# Mutations in a nanobody designed against a bacterial glutathione peroxidase

The target was a glutathione peroxidase from Pseudomonadota, or possibly one domain of it. The site comprised largely hydrophobic strand residues, bordered by helices and loops bearing both nonpolar and charged side chains.

Target sequence: MDLAQRFAGQPVLVVNTASHCGFTNQFKELEAIHQRYKDRGLKVVGFSSDDFDQEAESEAKAAEVCFVNFGVSFDMFATIPVRGAGAHPLFRELARQAEEPRWNFHKYVIDRDGKVVASFPSRTKPDAPDVIRAIEKVL

Starting nanobody sequence: QVQLVESGGGLVQPGRSLRLSCAASGYTIRYYVMAWYRQAPGKQRELVASIVASFFTYYADSVKGRFTISRDNGKNTVYLQMNSLKPEDTAVYYCNVPGSSYWGQGTQVTVSS

Predicted structure:
């Protein structure tokens, strides 16, 4: 799978996010990263999933309302499988190059050639120095 | 209730083109990864193409270079442009959100002399 053709040759920060909008300050931090780097060519893309929310009966509709009301300006997508054999092809490729997400807010920094140059677990904030260094390297 | 309605299928000769449409209701497709699947008789349903906004697409190797997925957020509709059709493309085509277990009726595409 050639991520470069799929991303049109842009560096990308991919994040699997929570399916419920009240979960973390990380949406705020991701928005700040988006604003900081959008004019330098970085694409920030979030993907919601229910894979880690055992209580979610949740629907794409509920996540959609949450994203609209949350007010982030980077691209957010509701309800997509992110791990296991049923994962969307994007996340299967991310897992192949690095690792599959273990929890919400796993982060992947992808260069213009579609190579994952770094991945970060949920506990690493989007604005952590290691994340910023990875982003700067791929700009 | 969420509904996805496929249309645009038909009987065509090899080498010709068709454009499939998927009209969505209950979704605002702008917030969803959308995909086309197909199922030939006696075969498993397979992912054909997927679109994430206007900047990321995925195509199965069997259709890459011939099929193009696209979307129109204003019409809440997803499209599959199918060029250079082959008999092997004969199937019922479905659109869906990846990971959903809910399927519409699909639209039949038959490529035959």
């Amino acid at each position: 799978m050639d991520l470069a053709q799929r991303f049109a040759g842009q560096p990308v920060l991919v994040v699997n996010t929570a399916s419920h909008c009240g979960f973390t300050n990380q949406f705020k931090e991701l928005e700040a990263i988006h604003q900081r780097y959008k004019d330098r060519g970085l694409k920030v893309v979030g993907f919601s999933s229910d894979d880690f929310d055992q209580e979610a009966e949740s629907e794409a509709k509920a996540a959609e309302v949450c994203f609209v009301n949350f007010g982030v300006s980077f691209d957010m997508f509701a309800t997509i499988p992110v791990r296991g054999a049923g994962a969307h092809p994007l996340f299967r490729e991310l897992a192949r190059q690095a690792e599959e997400p273990r929890w919400n807010f796993h982060k992947y920094v992808i260069d213009r050639d579609g190579k994952v140059v770094a991945s970060f677990p949920s506990r690493t904030k989007p604005d952590a120095p290691d994340v910023i260094r990875a982003i700067e390297k791929v700009l | 209730q969420v509904q996805l309605v496929e249309s645009g299928g038909g009987l065509v000769q090899p080498g010709r083109s068709l454009r499939l449409s998927c009209a969505a209701s209950g979704y605002t497709i702008r917030y969803y990864v959308m995909a086309w699947y197909r199922q030939a008789p006696g075969k498993q349903r397979e992912l054909v193409a997927s679109i994430v906004a206007s900047f990321f697409t995925y195509y199965a190797d069997s259709v890459k270079g011939r099929f193009t997925i696209s979307r129109d957020n204003g019409k809440n509709t997803v499209y599959l442009q199918m060029n250079s059709l082959k008999p092997e493309d004969t199937a019922v085509y479905y659109c869906n959100v990846p990971g959903s277990s809910y399927w519409g009726q699909g639209t039949q595409v038959t490529v035959s002399s």

All structures and binding outcomes described here were computed, not measured. Numbering is sequential along each chain and follows no antibody scheme. Each mutant was made from, and compared with, the baseline, meaning the best design so far. Mutations were always in the nanobody, and the contact partners named belong to the target.

## Phe56 to Glu and Tyr58 to Val

In CDR2, Phe56 rested against the target's Arg6, Phe7 and Leu90, and Tyr58 against Pro89. The mutant ranked far lower than the starting design. It could not be placed reliably on the target. A carboxylate probably suited this mostly nonpolar patch poorly, although losing the Tyr58 ring may also have mattered.

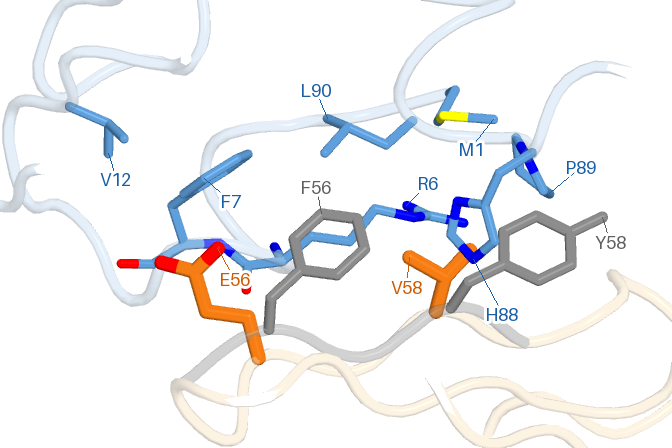
Phe56 to Glu and Tyr58 to Val, overlaid on the baseline pose near target Arg6, Phe7, Pro89 and Leu90, with old side chains gray, new ones orange and target residues blue. Here and below, any dashes link polar atoms that lie close in one sampled model; a bond that most other predictions lack is treated as absent in the text.

## Phe55 to Leu and Pro98 to Gln

Phe55 in CDR2 contacted target Phe7, Lys43 and Val45, while Pro98 in CDR3 lay against His88. This pair ranked much worse, and no dependable complex emerged. Leucine may have filled the hydrophobic surface less fully than a ring, or glutamine may have crowded His88.

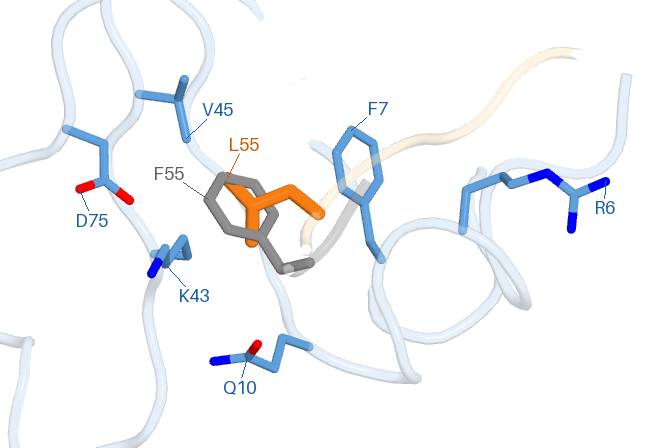
Phe55 to Leu beside target Phe7, Lys43 and Val45.

## Thr28 to Pro and Val52 to Leu

Thr28 in CDR1 hydrogen-bonded to target Glu64, and Val52 in CDR2 sat against Phe47 and Phe77. Predicted binding was far weaker, with the nanobody's position uncertain. Proline removed the hydroxyl and constrained the backbone, while leucine was possibly too long for the space beside the two rings.

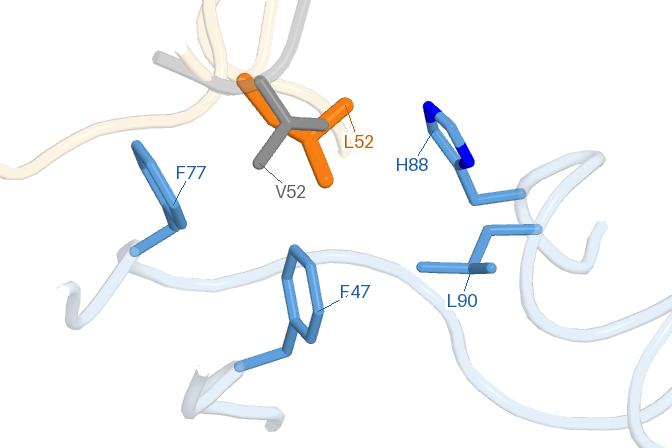
Val52 to Leu beside target Phe47 and Phe77.

## Val52 to Tyr and Phe56 to Ile

Both CDR2 residues touched aromatic side chains of the target: Phe47 and Phe77 for Val52, and Phe7 for Phe56. The mutant ranked far below the baseline and gave no trustworthy contacts. Tyrosine may have overfilled one space while isoleucine underfilled the other.

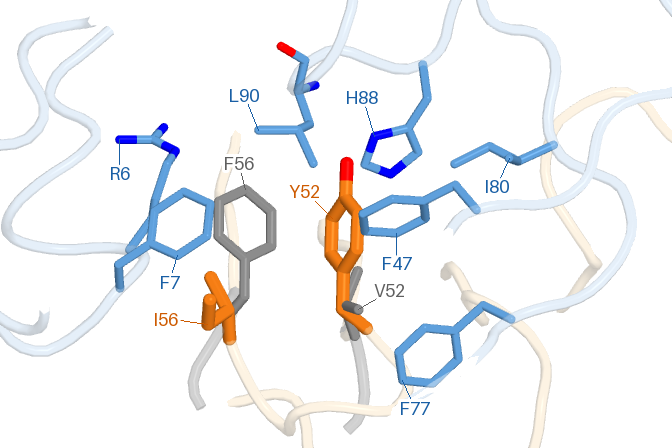
Val52 to Tyr and Phe56 to Ile, overlaid on the baseline pose near target Phe7, Phe47 and Phe77.

## Tyr31 to Lys and Tyr32 to Lys

In CDR1, Tyr31 lay against target Glu64 and Val68 and shared a backbone hydrogen bond with Ala78. Tyr32 contacted Ala60, Glu64 and Ala78, hydrogen-bonding to Glu64 and the backbone of Ala60 and Lys61. The double lysine mutant ranked much lower. Its binding mode was unresolved, suggesting that any attraction to Glu64 could not replace ring packing.

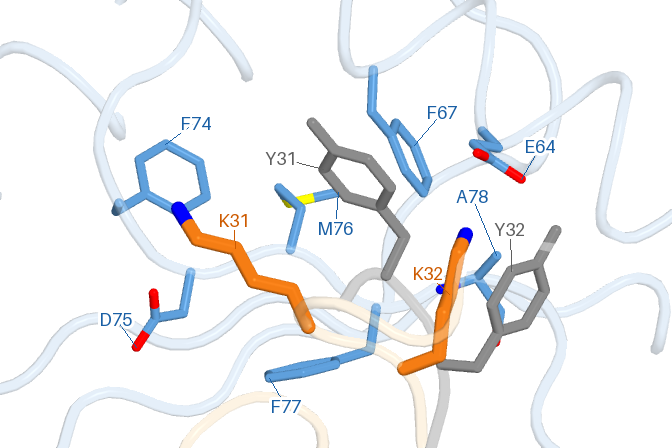
Tyr31 to Lys and Tyr32 to Lys, overlaid on the baseline pose near target Glu64, Phe67 and Ala78.

## Tyr31 to His and Tyr102 to Lys

The Tyr31 ring leaned on target Glu64 and Val68, whereas Tyr102 in CDR3 had no persistent contact. This mutant ranked higher and became the baseline. His31 kept the backbone bond to Ala78, lay against Phe67 and hydrogen-bonded to the Met76 backbone, while Lys102 found no steady partner. Thr28 and Tyr32 lost their hydrogen bonds to Glu64, and Tyr32 also lost its bond to Lys61. The compact, polar histidine ring plausibly made up for these losses, but its contribution was not separated from that of Lys102.

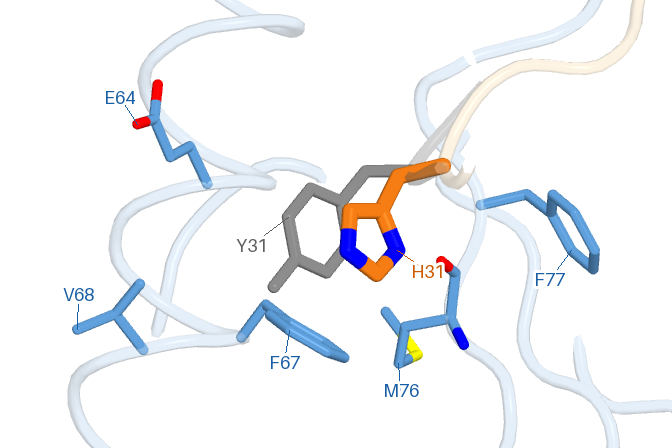
Tyr31 to His among target Glu64, Phe67, Val68 and Met76.

## Phe56 to Pro and Val97 to Ala

Phe56 now contacted target Phe7, His88, Pro89 and Leu90, and Val97 in CDR3 made no lasting contact. The mutant was predicted to bind far more weakly, without a well-defined orientation. Proline probably sacrificed the ring's packing and strained CDR2, though Ala97 could have acted indirectly.

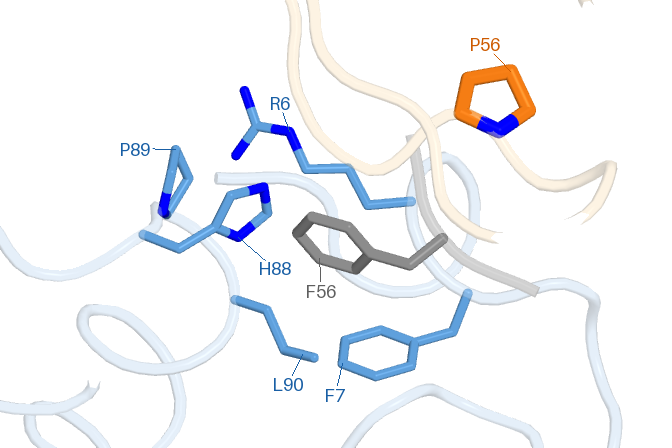
Phe56 to Pro, overlaid on the baseline pose near target Phe7, His88, Pro89 and Leu90.

## Tyr32 to Ser and Thr57 to Tyr

Tyr32 covered target Ala60 and Ala78, and Thr57 in CDR2 formed a backbone hydrogen bond with Arg6. The result ranked worse than the baseline. Tyr57 retained that bond, which needed no side-chain atoms. Ser32 only grazed target Phe77, and His31 lost its contacts with Phe67 and Met76. The large ring at position 32 may therefore have helped to seat CDR1.

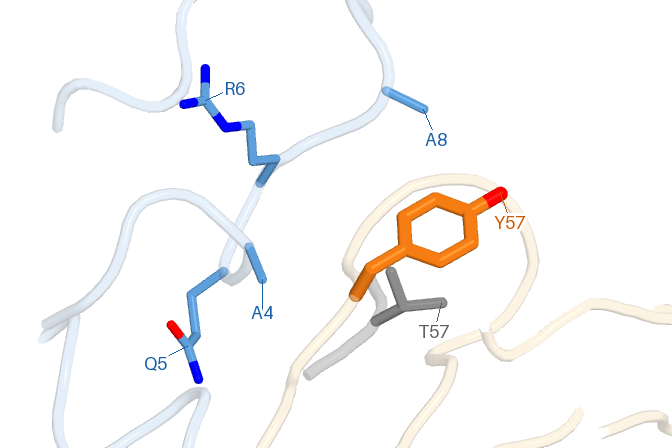
Thr57 to Tyr beside target Gln5, Arg6 and Ala8.

## Phe56 to Ile and Tyr59 to Leu

Phe56 occupied the patch around target Phe7 and Leu90, while Tyr59 in CDR2 merely brushed Arg6. Together, the mutations ranked far lower and left the interface unresolved. Isoleucine had now appeared at position 56 in two poor mutants, suggesting that hydrophobicity without a flat ring was insufficient.

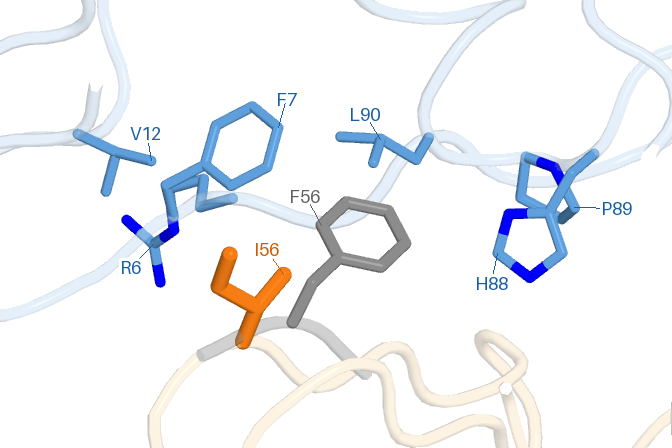
Phe56 to Ile among target Phe7, His88, Pro89 and Leu90.

## Pro98 to Ile and Gly99 to Tyr

In CDR3, Pro98 met target His88, and Gly99 lightly touched Pro81. Much weaker binding was predicted, and the model settled on no convincing arrangement. The loop may have lacked room for added bulk, or needed glycine's backbone freedom.

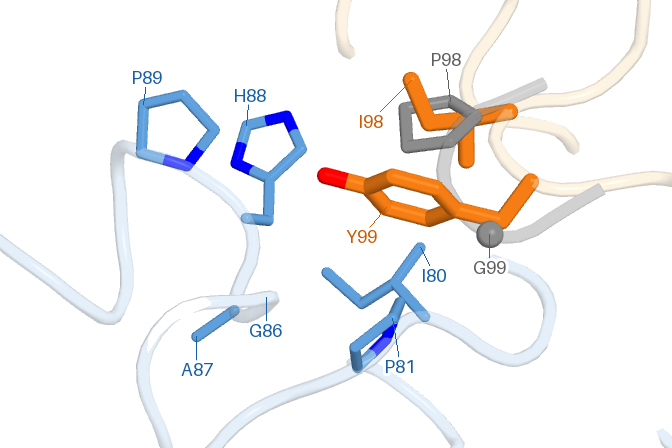
Pro98 to Ile and Gly99 to Tyr near target Ile80, Pro81 and His88.

## Phe55 to Tyr and Phe56 to Arg

Phe55 nestled among target Phe7, Val12, Lys43, Val45, Phe47 and Leu90, with a backbone hydrogen bond to Ala8. Phe56 shared Phe7 and Leu90 with it. The mutant ranked far worse, and its contacts could not be assigned. Burying a hydroxyl or a charge in these largely nonpolar surroundings was probably costly.

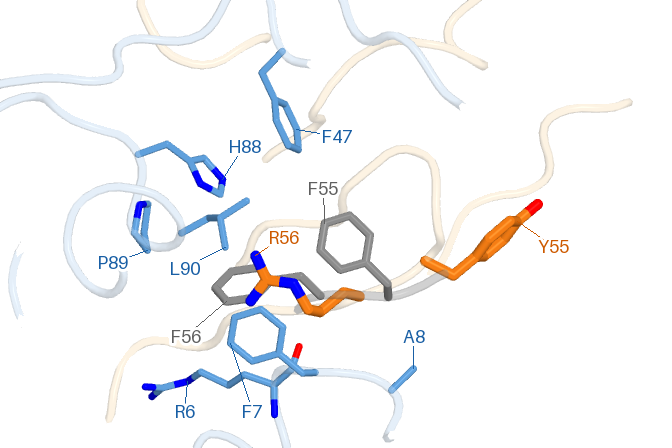
Phe55 to Tyr and Phe56 to Arg, overlaid on the baseline pose near target Phe7, Phe47 and Leu90.

## Phe55 to Leu and Tyr58 to His

Phe55 reached target strand residues including Val12, Val45 and Phe47, and Tyr58 rested on Pro89. With both replaced, the design ranked much lower and lacked a reliable docking geometry. This second result with Leu55 pointed to a need for the full phenyl ring, although histidine might also have covered Pro89 less well.

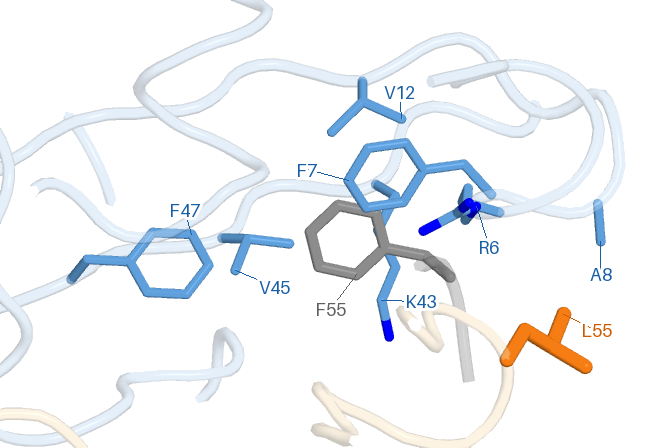
Phe55 to Leu among target Val12, Lys43, Val45 and Phe47.

## Phe56 to Tyr and Tyr58 to Arg

Both original rings touched target Pro89, with Phe56 also meeting Phe7, His88 and Leu90. The mutant was expected to bind far more weakly, and no credible complex was obtained. Even an added hydroxyl may have been unwelcome at position 56. Alternatively, arginine may have been a poor substitute for an aromatic face against proline.

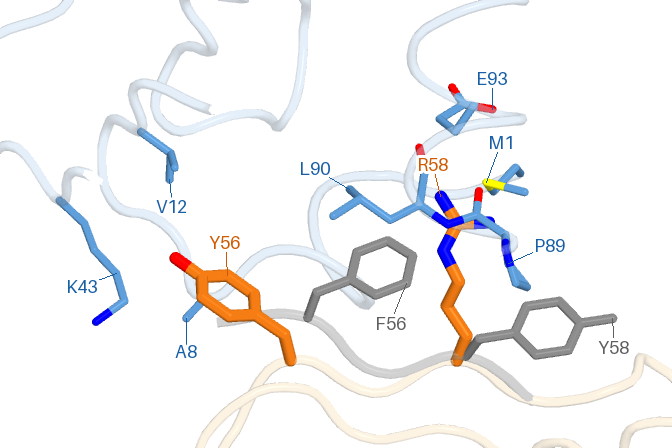
Phe56 to Tyr and Tyr58 to Arg, overlaid on the baseline pose near target Pro89, Leu90 and Glu93.

## Gly26 to Arg and Pro98 to Ala

Gly26 in CDR1 had no stable partner, while Pro98 pressed against target His88. The mutant ranked better, and both mutations were carried forward. Arg26 also lacked a steady contact, Ala98 lightly touched target Thr79, Ile80 and His88, and Tyr58 gained packing against Arg6. A small, less constrained residue may have eased the fit of CDR3, but the contacts did not clearly explain the gain or show which mutation caused it.

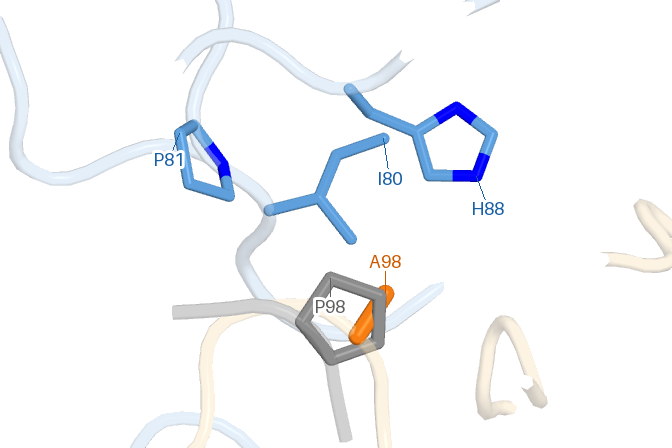
Pro98 to Ala beside target Ile80, Pro81 and His88.

## Arg30 to Lys and Tyr32 to Ala

In CDR1, Arg30 skimmed target Asp75 and Phe77, and Tyr32 still covered Ala60 and Ala78. This combination ranked far below the new baseline, with no secure placement. Because lysine preserved the charge at a marginal contact, loss of the ring seemed the likelier cause, consistent with the Lys32 and Ser32 mutants.

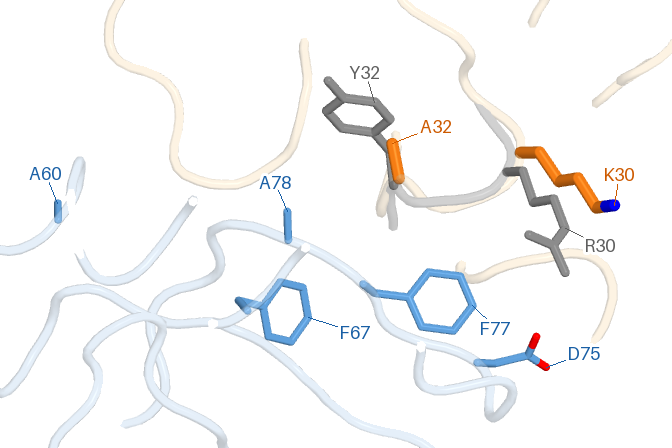
Arg30 to Lys and Tyr32 to Ala near target Ala60, Asp75, Phe77 and Ala78.

## Thr28 to Asn and Ala53 to Gly

Thr28 no longer had a persistent contact, and Ala53 in CDR2 lay against target Phe77. The mutant was predicted to bind more tightly and replaced the baseline. Asn28 just reached target Glu64, and Gly53 only brushed Phe77. Val52 regained packing on Phe77, while Tyr58 lost its packing on Arg6. Removing a methyl group possibly let CDR2 settle against Phe77, although Asn28 could also have contributed.

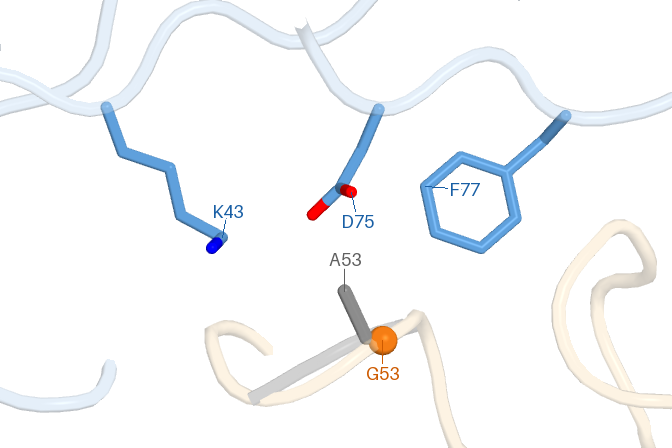
Ala53 to Gly near target Lys43, Asp75 and Phe77.

## Phe55 to Glu and Gly99 to Phe

Phe55 contacted target Val12, Lys43, Val45, Phe47 and Leu90, and Gly99 grazed Pro81. The mutant ranked much worse and could not be positioned with confidence. Glutamate was probably ill suited to this hydrophobic surface despite the nearby Lys43, and Phe99 may have crowded CDR3.

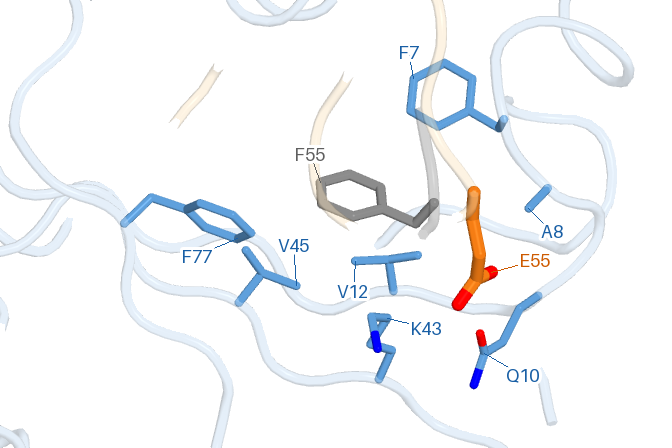
Phe55 to Glu, overlaid on the baseline pose near target Val12, Lys43 and Val45.

## The final design and the target's preferences

The best design carried Gly26 to Arg, Thr28 to Asn, Tyr31 to His, Ala53 to Gly, Pro98 to Ala and Tyr102 to Lys. It ranked far higher than the starting nanobody, and its interface was predicted with confidence.

Final nanobody sequence: QVQLVESGGGLVQPGRSLRLSCAASRYNIRHYVMAWYRQAPGKQRELVASIVGSFFTYYADSVKGRFTISRDNGKNTVYLQMNSLKPEDTAVYYCNVAGSSKWGQGTQVTVSS

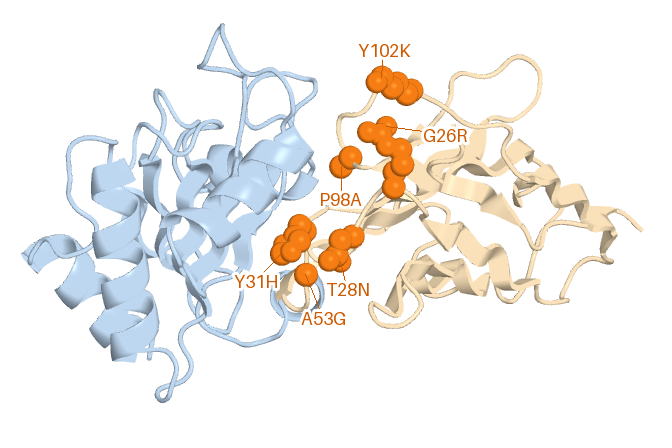
The whole final complex, with the target pale blue, the nanobody pale orange and side chains that differ from the start as orange spheres.

Because mutations came in pairs, preferences at single positions remained inferences. The predictions most consistently favored an aromatic CDR2: Phe55 on target Val12, Val45 and Phe47, Phe56 between target Phe7 and the His88 to Leu90 segment, and Tyr58 on Pro89. In CDR1 they favored Tyr32 over target Ala60 and Ala78, and a ring at position 31, where histidine both packed and hydrogen-bonded. Compact residues were preferred at nanobody positions 52, 53, 98 and 99.

Backbone hydrogen bonds tied nanobody residues 31, 55 and 57 to target Ala78, Ala8 and Arg6, respectively. Other contacts were never probed by mutation: Val33 against target Phe47, Phe77, Ile80 and His88, Leu47 against Pro89, the Ser50 hydrogen bond to His88, and the Lys64 salt bridge to Asp2.

The predictions disfavored charged, hydroxylated or aliphatic replacements for Phe55 and Phe56, loss of Tyr32 or Tyr58, and extra bulk at positions 52, 98 and 99. Overall, they favored an intact aromatic core with small side chains beside it.